A glutamine on one of the target's helices stood out in this site, hydrogen-bonded to the backbone of the antibody's CDR-H3 loop. The target was a YkgJ family cysteine cluster protein from Chroococcus sp. FPU101, and the binder was an antibody Fv.

Target sequence: MMETWQCAKQCGACCHLDPQERPDLEDYLSHDELEQYLGMVGNDGWCVNFDQLTRQCQIYDSRPRFCCVKPDTFEQMYQISPSEFNEFAIDCCRQQITGVYGENSPEMKRYNQVIKTTR

Starting Fv: VH: EVQLLESGGGLVQPGGSLRLSCAASGFLFKSYDMSWVRQAPGKGLEWVSAIKPVGGKTYYADSVKGRFTISRDNSKNTLYLQMNSLRAEDTAVYYCAKKTILYLPIDFWGQGTLVTVSS VL: DIQMTQSPSSLSASVGDRVTITCRASQSMRSVFNWYQQKPGKAPKLLIYAIKKLESGVPSRFSGSGSGTDFTLTISSLQPEDFATYYCQQSDRSPMTFGQGTKVEIK

Structure prediction before any mutation:
């Protein structure tokens, strides 16, 4: 069964920005991006632009680069090729979902179903 | 399946040199922090060195700075540790260690290779 | 460097016992704090990361807690496969450091 990275609707894991659990942000973000990132972190560790009731990003169309899961963005940030993007992005999302919601969470089950529906 | 296989250990006299290798498979090696951790016989774990994927930045424990050099060859999925000016206190099992992308614990360890420094 | 001191260095316990291992850091730190299990002749295995998050496949009888300088690993009901040496580890500040280990033995 082939897995293809896709964003699961209403997941929200990538909007949990708590920098205390991410000690290496400056390795991947420019100084200006790091400042922008830290400015988006709410008091509870969630992005201030994330609506926790609907689980939707309120600024989706104007998201910073570091919020965009795309091959060229990941090539710039992580130095991976477009052909490597799918495996890497799936791994990142699973790790983030596990950290935020848990390995056996409904969110993990939904994510695993979404990526297995490739035709 | 993640696999880390260390090699290059052996018996060497004080002042000698050895090069350790760690063959990696089952993950996108070039995108992960890699480390060497050692354990002297009957003793605890001691971090030795680490190498970042982005920028290739390297880090060393004070006990090995100037004597050991960590490197990686991403085209061969191989991590290296060049050990020079070896001392008796460097006698240990040396583990290749992989960190996760997020949260950064060591999630997988190789089985280790024994280095013995003795006249 | 952050020194990590585990307590006790060893303990004897019976199957079914509740076991508590503590780890004290020489400086206050963030949440990049982990626990590893090592059985004789084997490589260490990650149990808990980020103070209290269980690694995949780790039984729920393991739990972690703590903040600042004081951290605890708890095994709620010890099983035969849990007799091992346990290490705390911090990655909050370079260099990464480990506790000296706590050996859990059969009573």
């Amino acid at each position: 069964m082939m897995e293809t990275w896709q964003c699961a609707k209403q997941c929200g894991a990538c909007c949990h920005l708590d920098p205390q659990e991410r000690p290496d942000l400056e390795d991947y973000l420019s100084h200006d991006e790091l400042e922008q990132y830290l400015g988006m972190v709410g008091n509870d560790g969630w992005c201030v632009n994330f609506d926790q009731l609907t689980r939707q990003c309120q600024i989706y169309d104007s998201r910073p680069r570091f919020c965009c899961v795309k091959p060229d963005t990941f090539e710039q940030m992580y130095q991976i090729s477009p052909s490597e993007f799918n495996e890497f992005a799936i791994d990142c999302c699973r790790q983030q979902i596990t950290g935020v919601y848990g390995e056996n969470s409904p969110e993990m089950k939904r994510y695993n179903q979404v990526i297995k529906t490739t035709r | 399946e993640v696999q880390l296989l260390e090699s290059g250990g052996g018996l060497v006299q004080p002042g000698g040199s050895l090069r350790l290798s760690c063959a990696a498979s089952g993950f996108l090696f070039k995108s992960y922090d890699m480390s060497w951790v050692r354990q002297a016989p009957g003793k605890g774990l001691e971090w030795v060195s680490a190498i970042k994927p982005v920028g290739g930045k390297t880090y060393y424990a004070d006990s090995v700075k100037g004597r050991f050099t960590i490197s990686r060859d991403n085209s061969k999925n191989t991590l290296y540790l060049q050990m020079n000016s070896l001392r008796a206190e460097d006698t240990a099992v040396y583990y290749c260690a992989k960190k996760t992308i997020l949260y950064l614990p060591i999630d997988f360890w190789g089985q280790g290779t024994l280095v013995t420094v003795s006249s | 460097d952050i020194q990590m001191t585990q307590s006790p260095s060893s303990l004897s316990a019976s199957v079914g016992d509740r076991v508590t291992i503590t780890c004290r850091a020489s400086q206050s730190m963030r949440s990049v704090f982990n626990w590893y299990q090592q059985k004789p002749g084997k490589a260490p295995k990650l149990l808990i990361y980020a103070i209290k998050k269980l690694e995949s496949g780790v039984p729920s009888r393991f739990s972690g807690s703590g903040s600042g300088t004081d951290f605890t690993l708890t095994i709620s009901s010890l099983q035969p496969e849990d007799f091992a040496t346990y290490y705390c580890q911090q990655s909050d500040r370079s260099p990464m450091t480990f506790g000296q280990g706590t050996k859990v033995e059969i009573k």

All structures and effects on binding described here were computed, and none was measured at the bench. Binder residues are marked HC (heavy chain) or LC (light chain), and unmarked residues belong to the target. Numbering runs sequentially along each chain.

In the starting model, HC Ile101 and HC Leu102 held that glutamine, Gln95. CDR-H1 lay against Ile80, Glu84 and Phe88, CDR-H2 faced Asp24, Asp27 and Tyr28, and CDR-L1 covered Gln20 and Pro23. Each mutant was compared with the template, meaning the best design up to that point.

HC p.Met34Ile changed a CDR-H1 residue that had no lasting contact with the target. Predicted affinity rose, and the mutant became the template. The isoleucine made no lasting contact either, but Asp24 lost both its unfavorable proximity to HC Asp33 and its salt bridge with HC Lys52. The benefit may have been indirect, through a loop adjustment that eased repulsion between the acids.

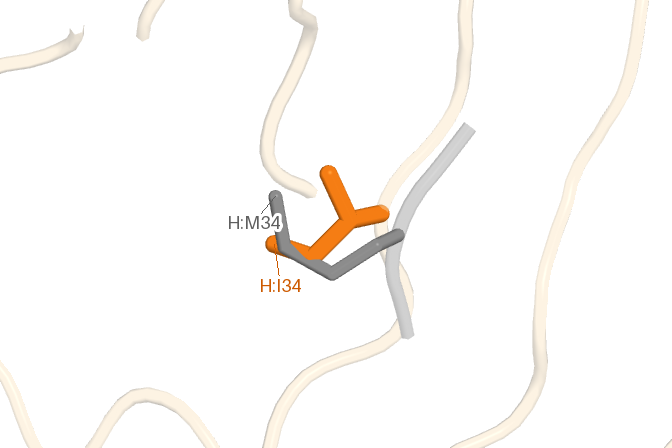
HC p.Met34Ile, with the old side chain gray and the new one orange; target residues, blue in close-ups, are too distant to appear here. Only one of the repeated predictions is pictured each time, with dashes for its possible hydrogen bonds; some don't hold up in repeat predictions, and the text doesn't count them.

LC p.Arg30Ile replaced the CDR-L1 arginine that lay across Gln20 and Pro23. The mutant was predicted to bind more weakly. Isoleucine reached only Gln20, and the LC Lys53 salt bridge to Glu21 disappeared, as did the backbone-to-backbone bond between LC Ser31 and Gln20. New hydrogen bonds from HC Tyr103 to Glu21 and from LC Ser31 to Gln20 apparently did not compensate.

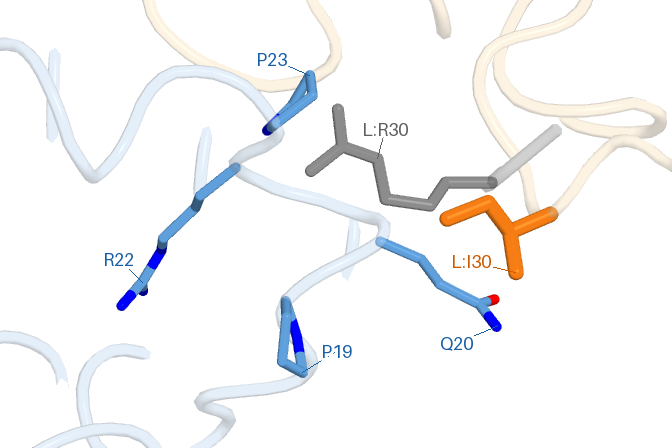
LC p.Arg30Ile beside target Pro19, Gln20, Arg22 and Pro23.

LC p.Arg30Val put a still smaller side chain at the same contact with Gln20 and Pro23. Predicted binding was weaker than the template's. Valine had no stable hold on the target, and the same LC Ser31 and LC Lys53 interactions were lost while CDR-H3 rearranged its contacts. A short, branched residue probably could not span this surface as arginine did.

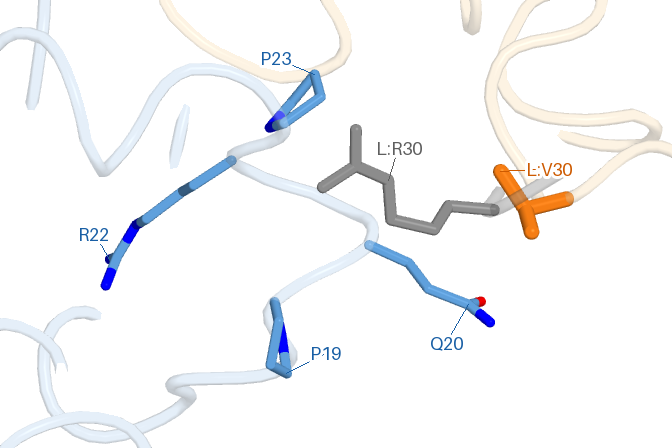
LC p.Arg30Val with target Pro19, Gln20, Arg22 and Pro23.

LC p.Ser31Leu + p.Asp92Phe altered the CDR-L1 serine that rested on Gln20 and shared a backbone bond with it, along with a CDR-L3 aspartate that grazed Pro23. Predicted affinity fell sharply. The leucine lay against Glu21 instead, and the phenylalanine only skimmed Pro23. Packing was also lost between HC Ile101 and Cys92, HC Leu102 and Gln95, and LC Arg30 and Pro23. The added bulk may have shifted the whole Fv, though neither mutation was tested alone.

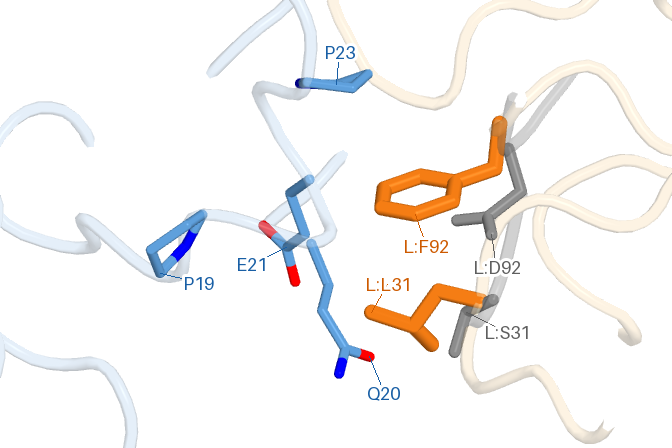
LC p.Ser31Leu + p.Asp92Phe near target Pro19, Gln20, Glu21 and Pro23, with the old binder superimposed on the new pose.

LC p.Ser91Leu enlarged a CDR-L3 residue in marginal contact with Pro23. Predicted binding weakened. The leucine was just as marginal and nothing else changed at the interface, so the contacts did not explain the loss.

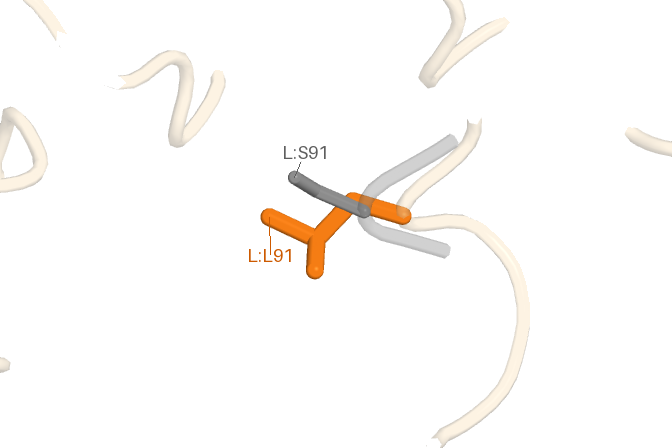
LC p.Ser91Leu, with no target residue near enough to draw.

LC p.Tyr49Gln replaced a framework tyrosine that brushed Thr98 and Gly99. This mutant was predicted to bind far more weakly. The glutamine made no persistent contact, and HC Ile101 came away from Cys92, although LC Val32 picked up Glu21. The aromatic ring may have mattered mainly as a support for neighboring CDR-H3.

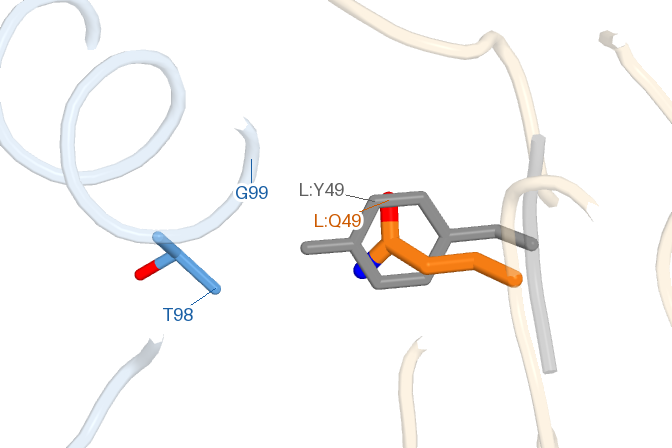
LC p.Tyr49Gln opposite target Thr98 and Gly99.

HC p.Leu102Trp changed the CDR-H3 leucine that sat against Gln95 and Gln96 and bonded to Gln95 through its backbone. There was a large fall in predicted affinity. Tryptophan kept those interactions, reached Arg22 and hydrogen-bonded to the Cys92 backbone, but HC Ile101 lost Cys92 and LC Lys53 lost its bridge to Glu21. The large ring probably won its contacts by displacing other parts of the binder.

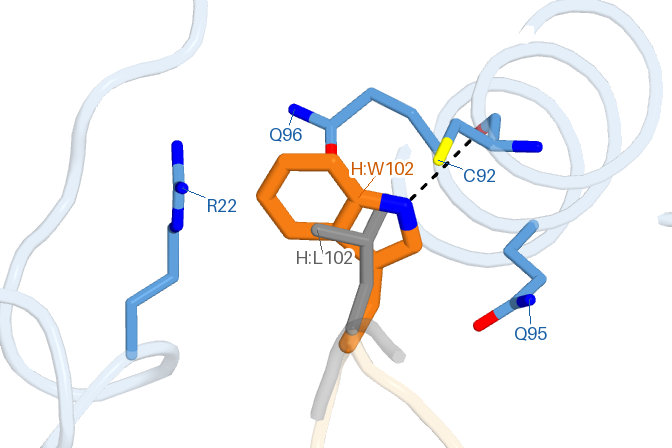
HC p.Leu102Trp among target Arg22, Cys92, Gln95 and Gln96.

HC p.Leu102Ile exchanged the same leucine, on Gln95 and Gln96, for its isomer. The mutant was predicted to bind more tightly and became the template. Isoleucine preserved the backbone bond and nestled against Arg22, Cys92 and Gln95, while HC Lys30 drew away from Ile80. Branching closer to the backbone seemed to improve the fit without the extra volume of tryptophan.

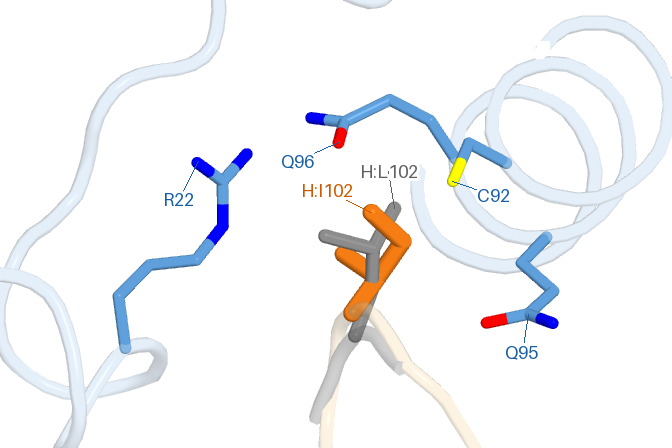
HC p.Leu102Ile among target Arg22, Cys92, Gln95 and Gln96.

HC p.Gly55Arg added a long, charged side chain where a CDR-H2 glycine had lightly touched Gln79. Predicted affinity was essentially unchanged, and the template stayed. The arginine approached Asp27 and Gln79 but formed no salt bridge, perhaps because it remained mostly in solvent.

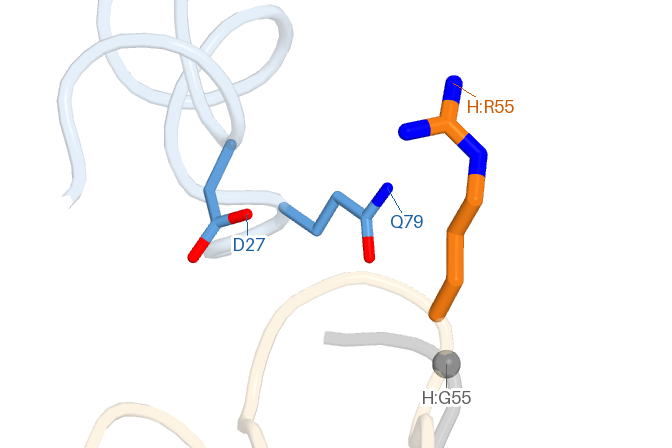
HC p.Gly55Arg near target Asp27 and Gln79.

HC p.Ser31Gly + LC p.Phe33Leu removed a CDR-H1 side chain that leaned on Phe88 and shrank a CDR-L1 residue with no regular target contact. Predicted binding was stronger, and both mutations entered the template. The glycine only grazed Phe88, and the leucine stayed off the target. HC Tyr32 gained a hydrogen bond to Gln95, LC Val32 met Glu21, and HC Ile102 traded Arg22 and Cys92 for Gln96. The loops may have settled more favorably, but the gain could not be assigned to either mutation.

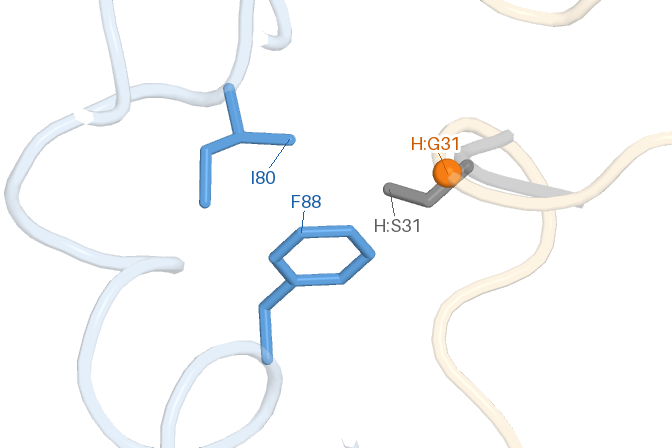
HC p.Ser31Gly beside target Ile80 and Phe88.

HC p.Val54Phe enlarged the CDR-H2 valine lodged against Tyr28, Tyr78 and Gln79. Predicted affinity held about level, so valine was retained. Phenylalanine kept Tyr78 and Gln79 but gave up Tyr28, suggesting that this aromatic patch could accommodate a ring without rewarding it.

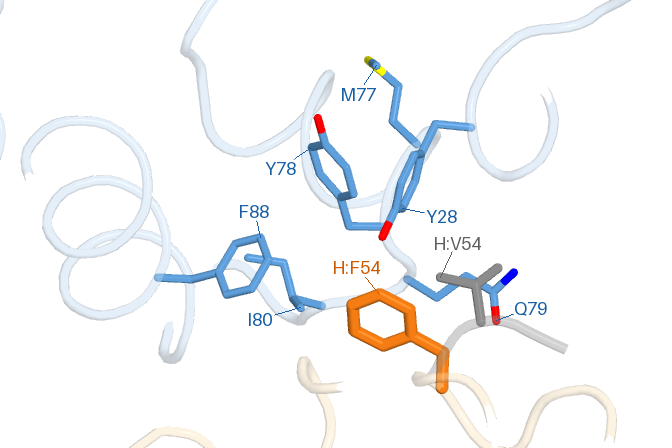
HC p.Val54Phe with surrounding target residues, including Tyr28, Tyr78 and Gln79.

HC p.Lys30Arg kept the positive charge of the CDR-H1 lysine that lay along Glu84 in a salt bridge. It made no appreciable difference to predicted binding and was not adopted. Arginine maintained the bridge and added contact with Ile80, while the HC Gly55 backbone bonded to Gln79. The charge pair, available to either residue, was probably what counted.

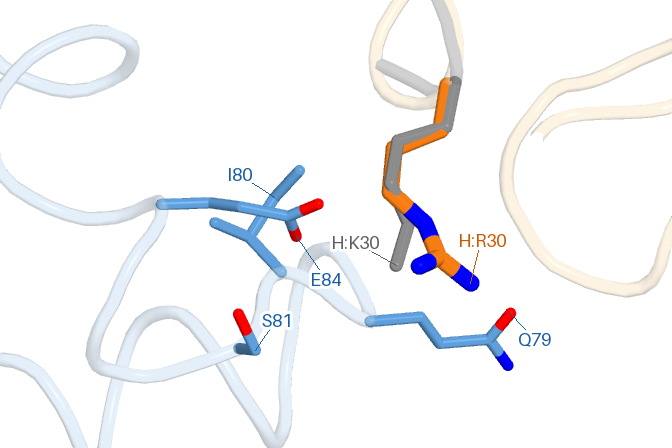
HC p.Lys30Arg near target Gln79, Ile80, Ser81 and Glu84.

LC p.Arg30Tyr placed an aromatic ring where arginine covered Gln20 and Pro23. Predicted affinity fell. Tyrosine made only glancing contact with Pro19 and Gln20. As with isoleucine and valine, HC Tyr103 gained a backbone bond to Glu21 while the LC Ser31 backbone bond and LC Lys53 salt bridge vanished. Size alone therefore seemed insufficient, and arginine's flexible reach or charge may have kept this edge aligned.

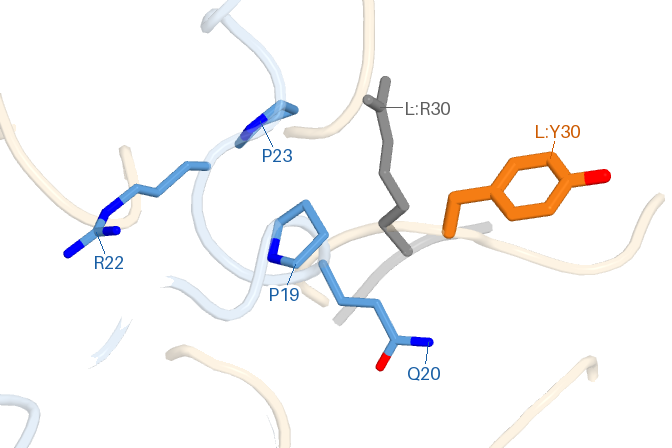
LC p.Arg30Tyr beside target Pro19, Gln20, Arg22 and Pro23.

HC p.Lys30Arg + p.Leu104Gly changed the lysine paired with Glu84 and removed the CDR-H3 side chain resting on Pro23 and Asp24. Predicted binding stayed about the same, and the template was kept. Arginine still bridged to Glu84, while glycine scarcely reached the target. HC Tyr32 lost its bond to Gln95 and LC Arg30 left Pro23, but HC Lys52 and HC Lys99 formed salt bridges with Asp24. These new charge pairs may have offset the losses.

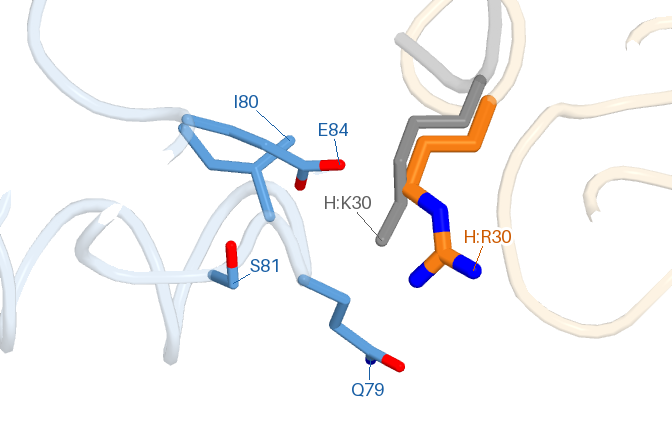
HC p.Lys30Arg in the double mutant, with target Gln79, Ile80, Ser81 and Glu84.

HC p.Tyr32Asn + LC p.Tyr49Arg replaced the CDR-H1 tyrosine hydrogen-bonded to Asp91 and Gln95 and the framework tyrosine bordering Thr98 and Gly99. Predicted binding was much weaker. Asparagine merely brushed Asp91, and arginine did the same at Gly99. HC Ile102 also lost its packing against Gln95, and LC Ser31 let go of Gln20. Asparagine was probably too short to keep the hydrogen bonds, but losing LC Tyr49 had already been costly alone, so either mutation could have been responsible.

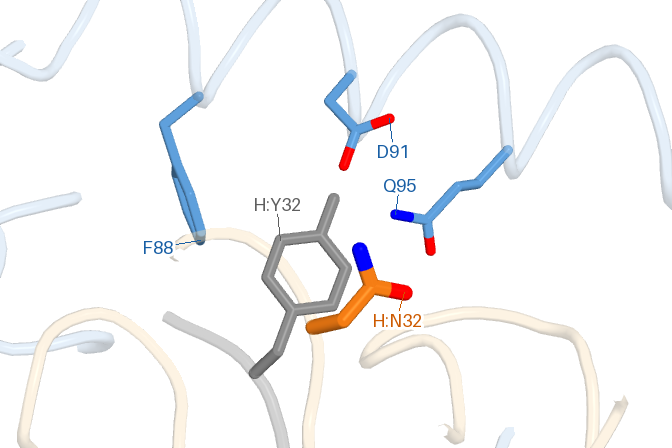
HC p.Tyr32Asn facing target Phe88, Asp91 and Gln95.

The best design carried HC p.Ser31Gly + p.Met34Ile + p.Leu102Ile and LC p.Phe33Leu, and it was predicted to bind far more tightly than the starting Fv, with a confidently modelled interface.

Final Fv: VH: EVQLLESGGGLVQPGGSLRLSCAASGFLFKGYDISWVRQAPGKGLEWVSAIKPVGGKTYYADSVKGRFTISRDNSKNTLYLQMNSLRAEDTAVYYCAKKTIIYLPIDFWGQGTLVTVSS VL: DIQMTQSPSSLSASVGDRVTITCRASQSMRSVLNWYQQKPGKAPKLLIYAIKKLESGVPSRFSGSGSGTDFTLTISSLQPEDFATYYCQQSDRSPMTFGQGTKVEIK

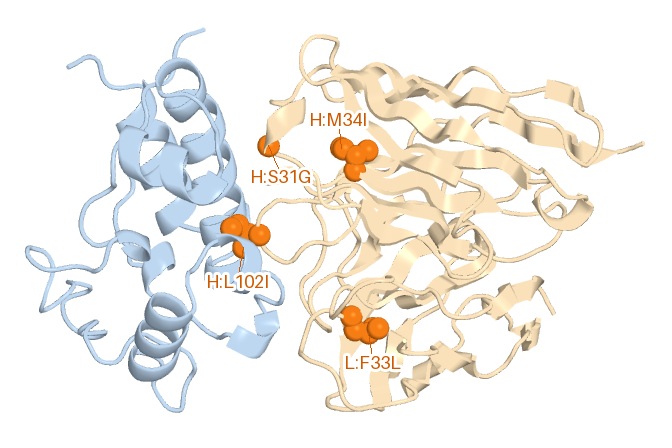
The final complex, with the target pale blue, the binder pale orange and side chains that differ from the start as orange spheres.

The predictions favored a binder centered on Gln95, with HC Ile101 and HC Ile102 offering backbone hydrogen bonds and compact aliphatic side chains to the helix from Phe88 to Gln96, and HC Tyr32 bonding to Asp91 and Gln95. Along Gln20 to Pro23, they preferred LC Arg30 to every replacement tried, accompanied by the LC Ser31 backbone bond to Gln20 and the LC Lys53 salt bridge to Glu21. Glu84 accepted lysine or arginine at HC position 30, and the patch around Tyr78 needed nothing larger than HC Val54. Positions away from the interface also mattered, with isoleucine preferred to methionine at HC position 34.

The models argued against tryptophan at HC position 102, leucine at LC position 91, added bulk at LC positions 31 and 92 together, and replacing LC Tyr49, however slight its contact looked. Extra contacts alone did not reliably raise predicted affinity, and several of the largest falls coincided with HC Ile101 leaving Cys92. Overall, the predictions favored modest changes of shape that kept CDR-H3 seated on the helix and CDR-L1 against Gln20.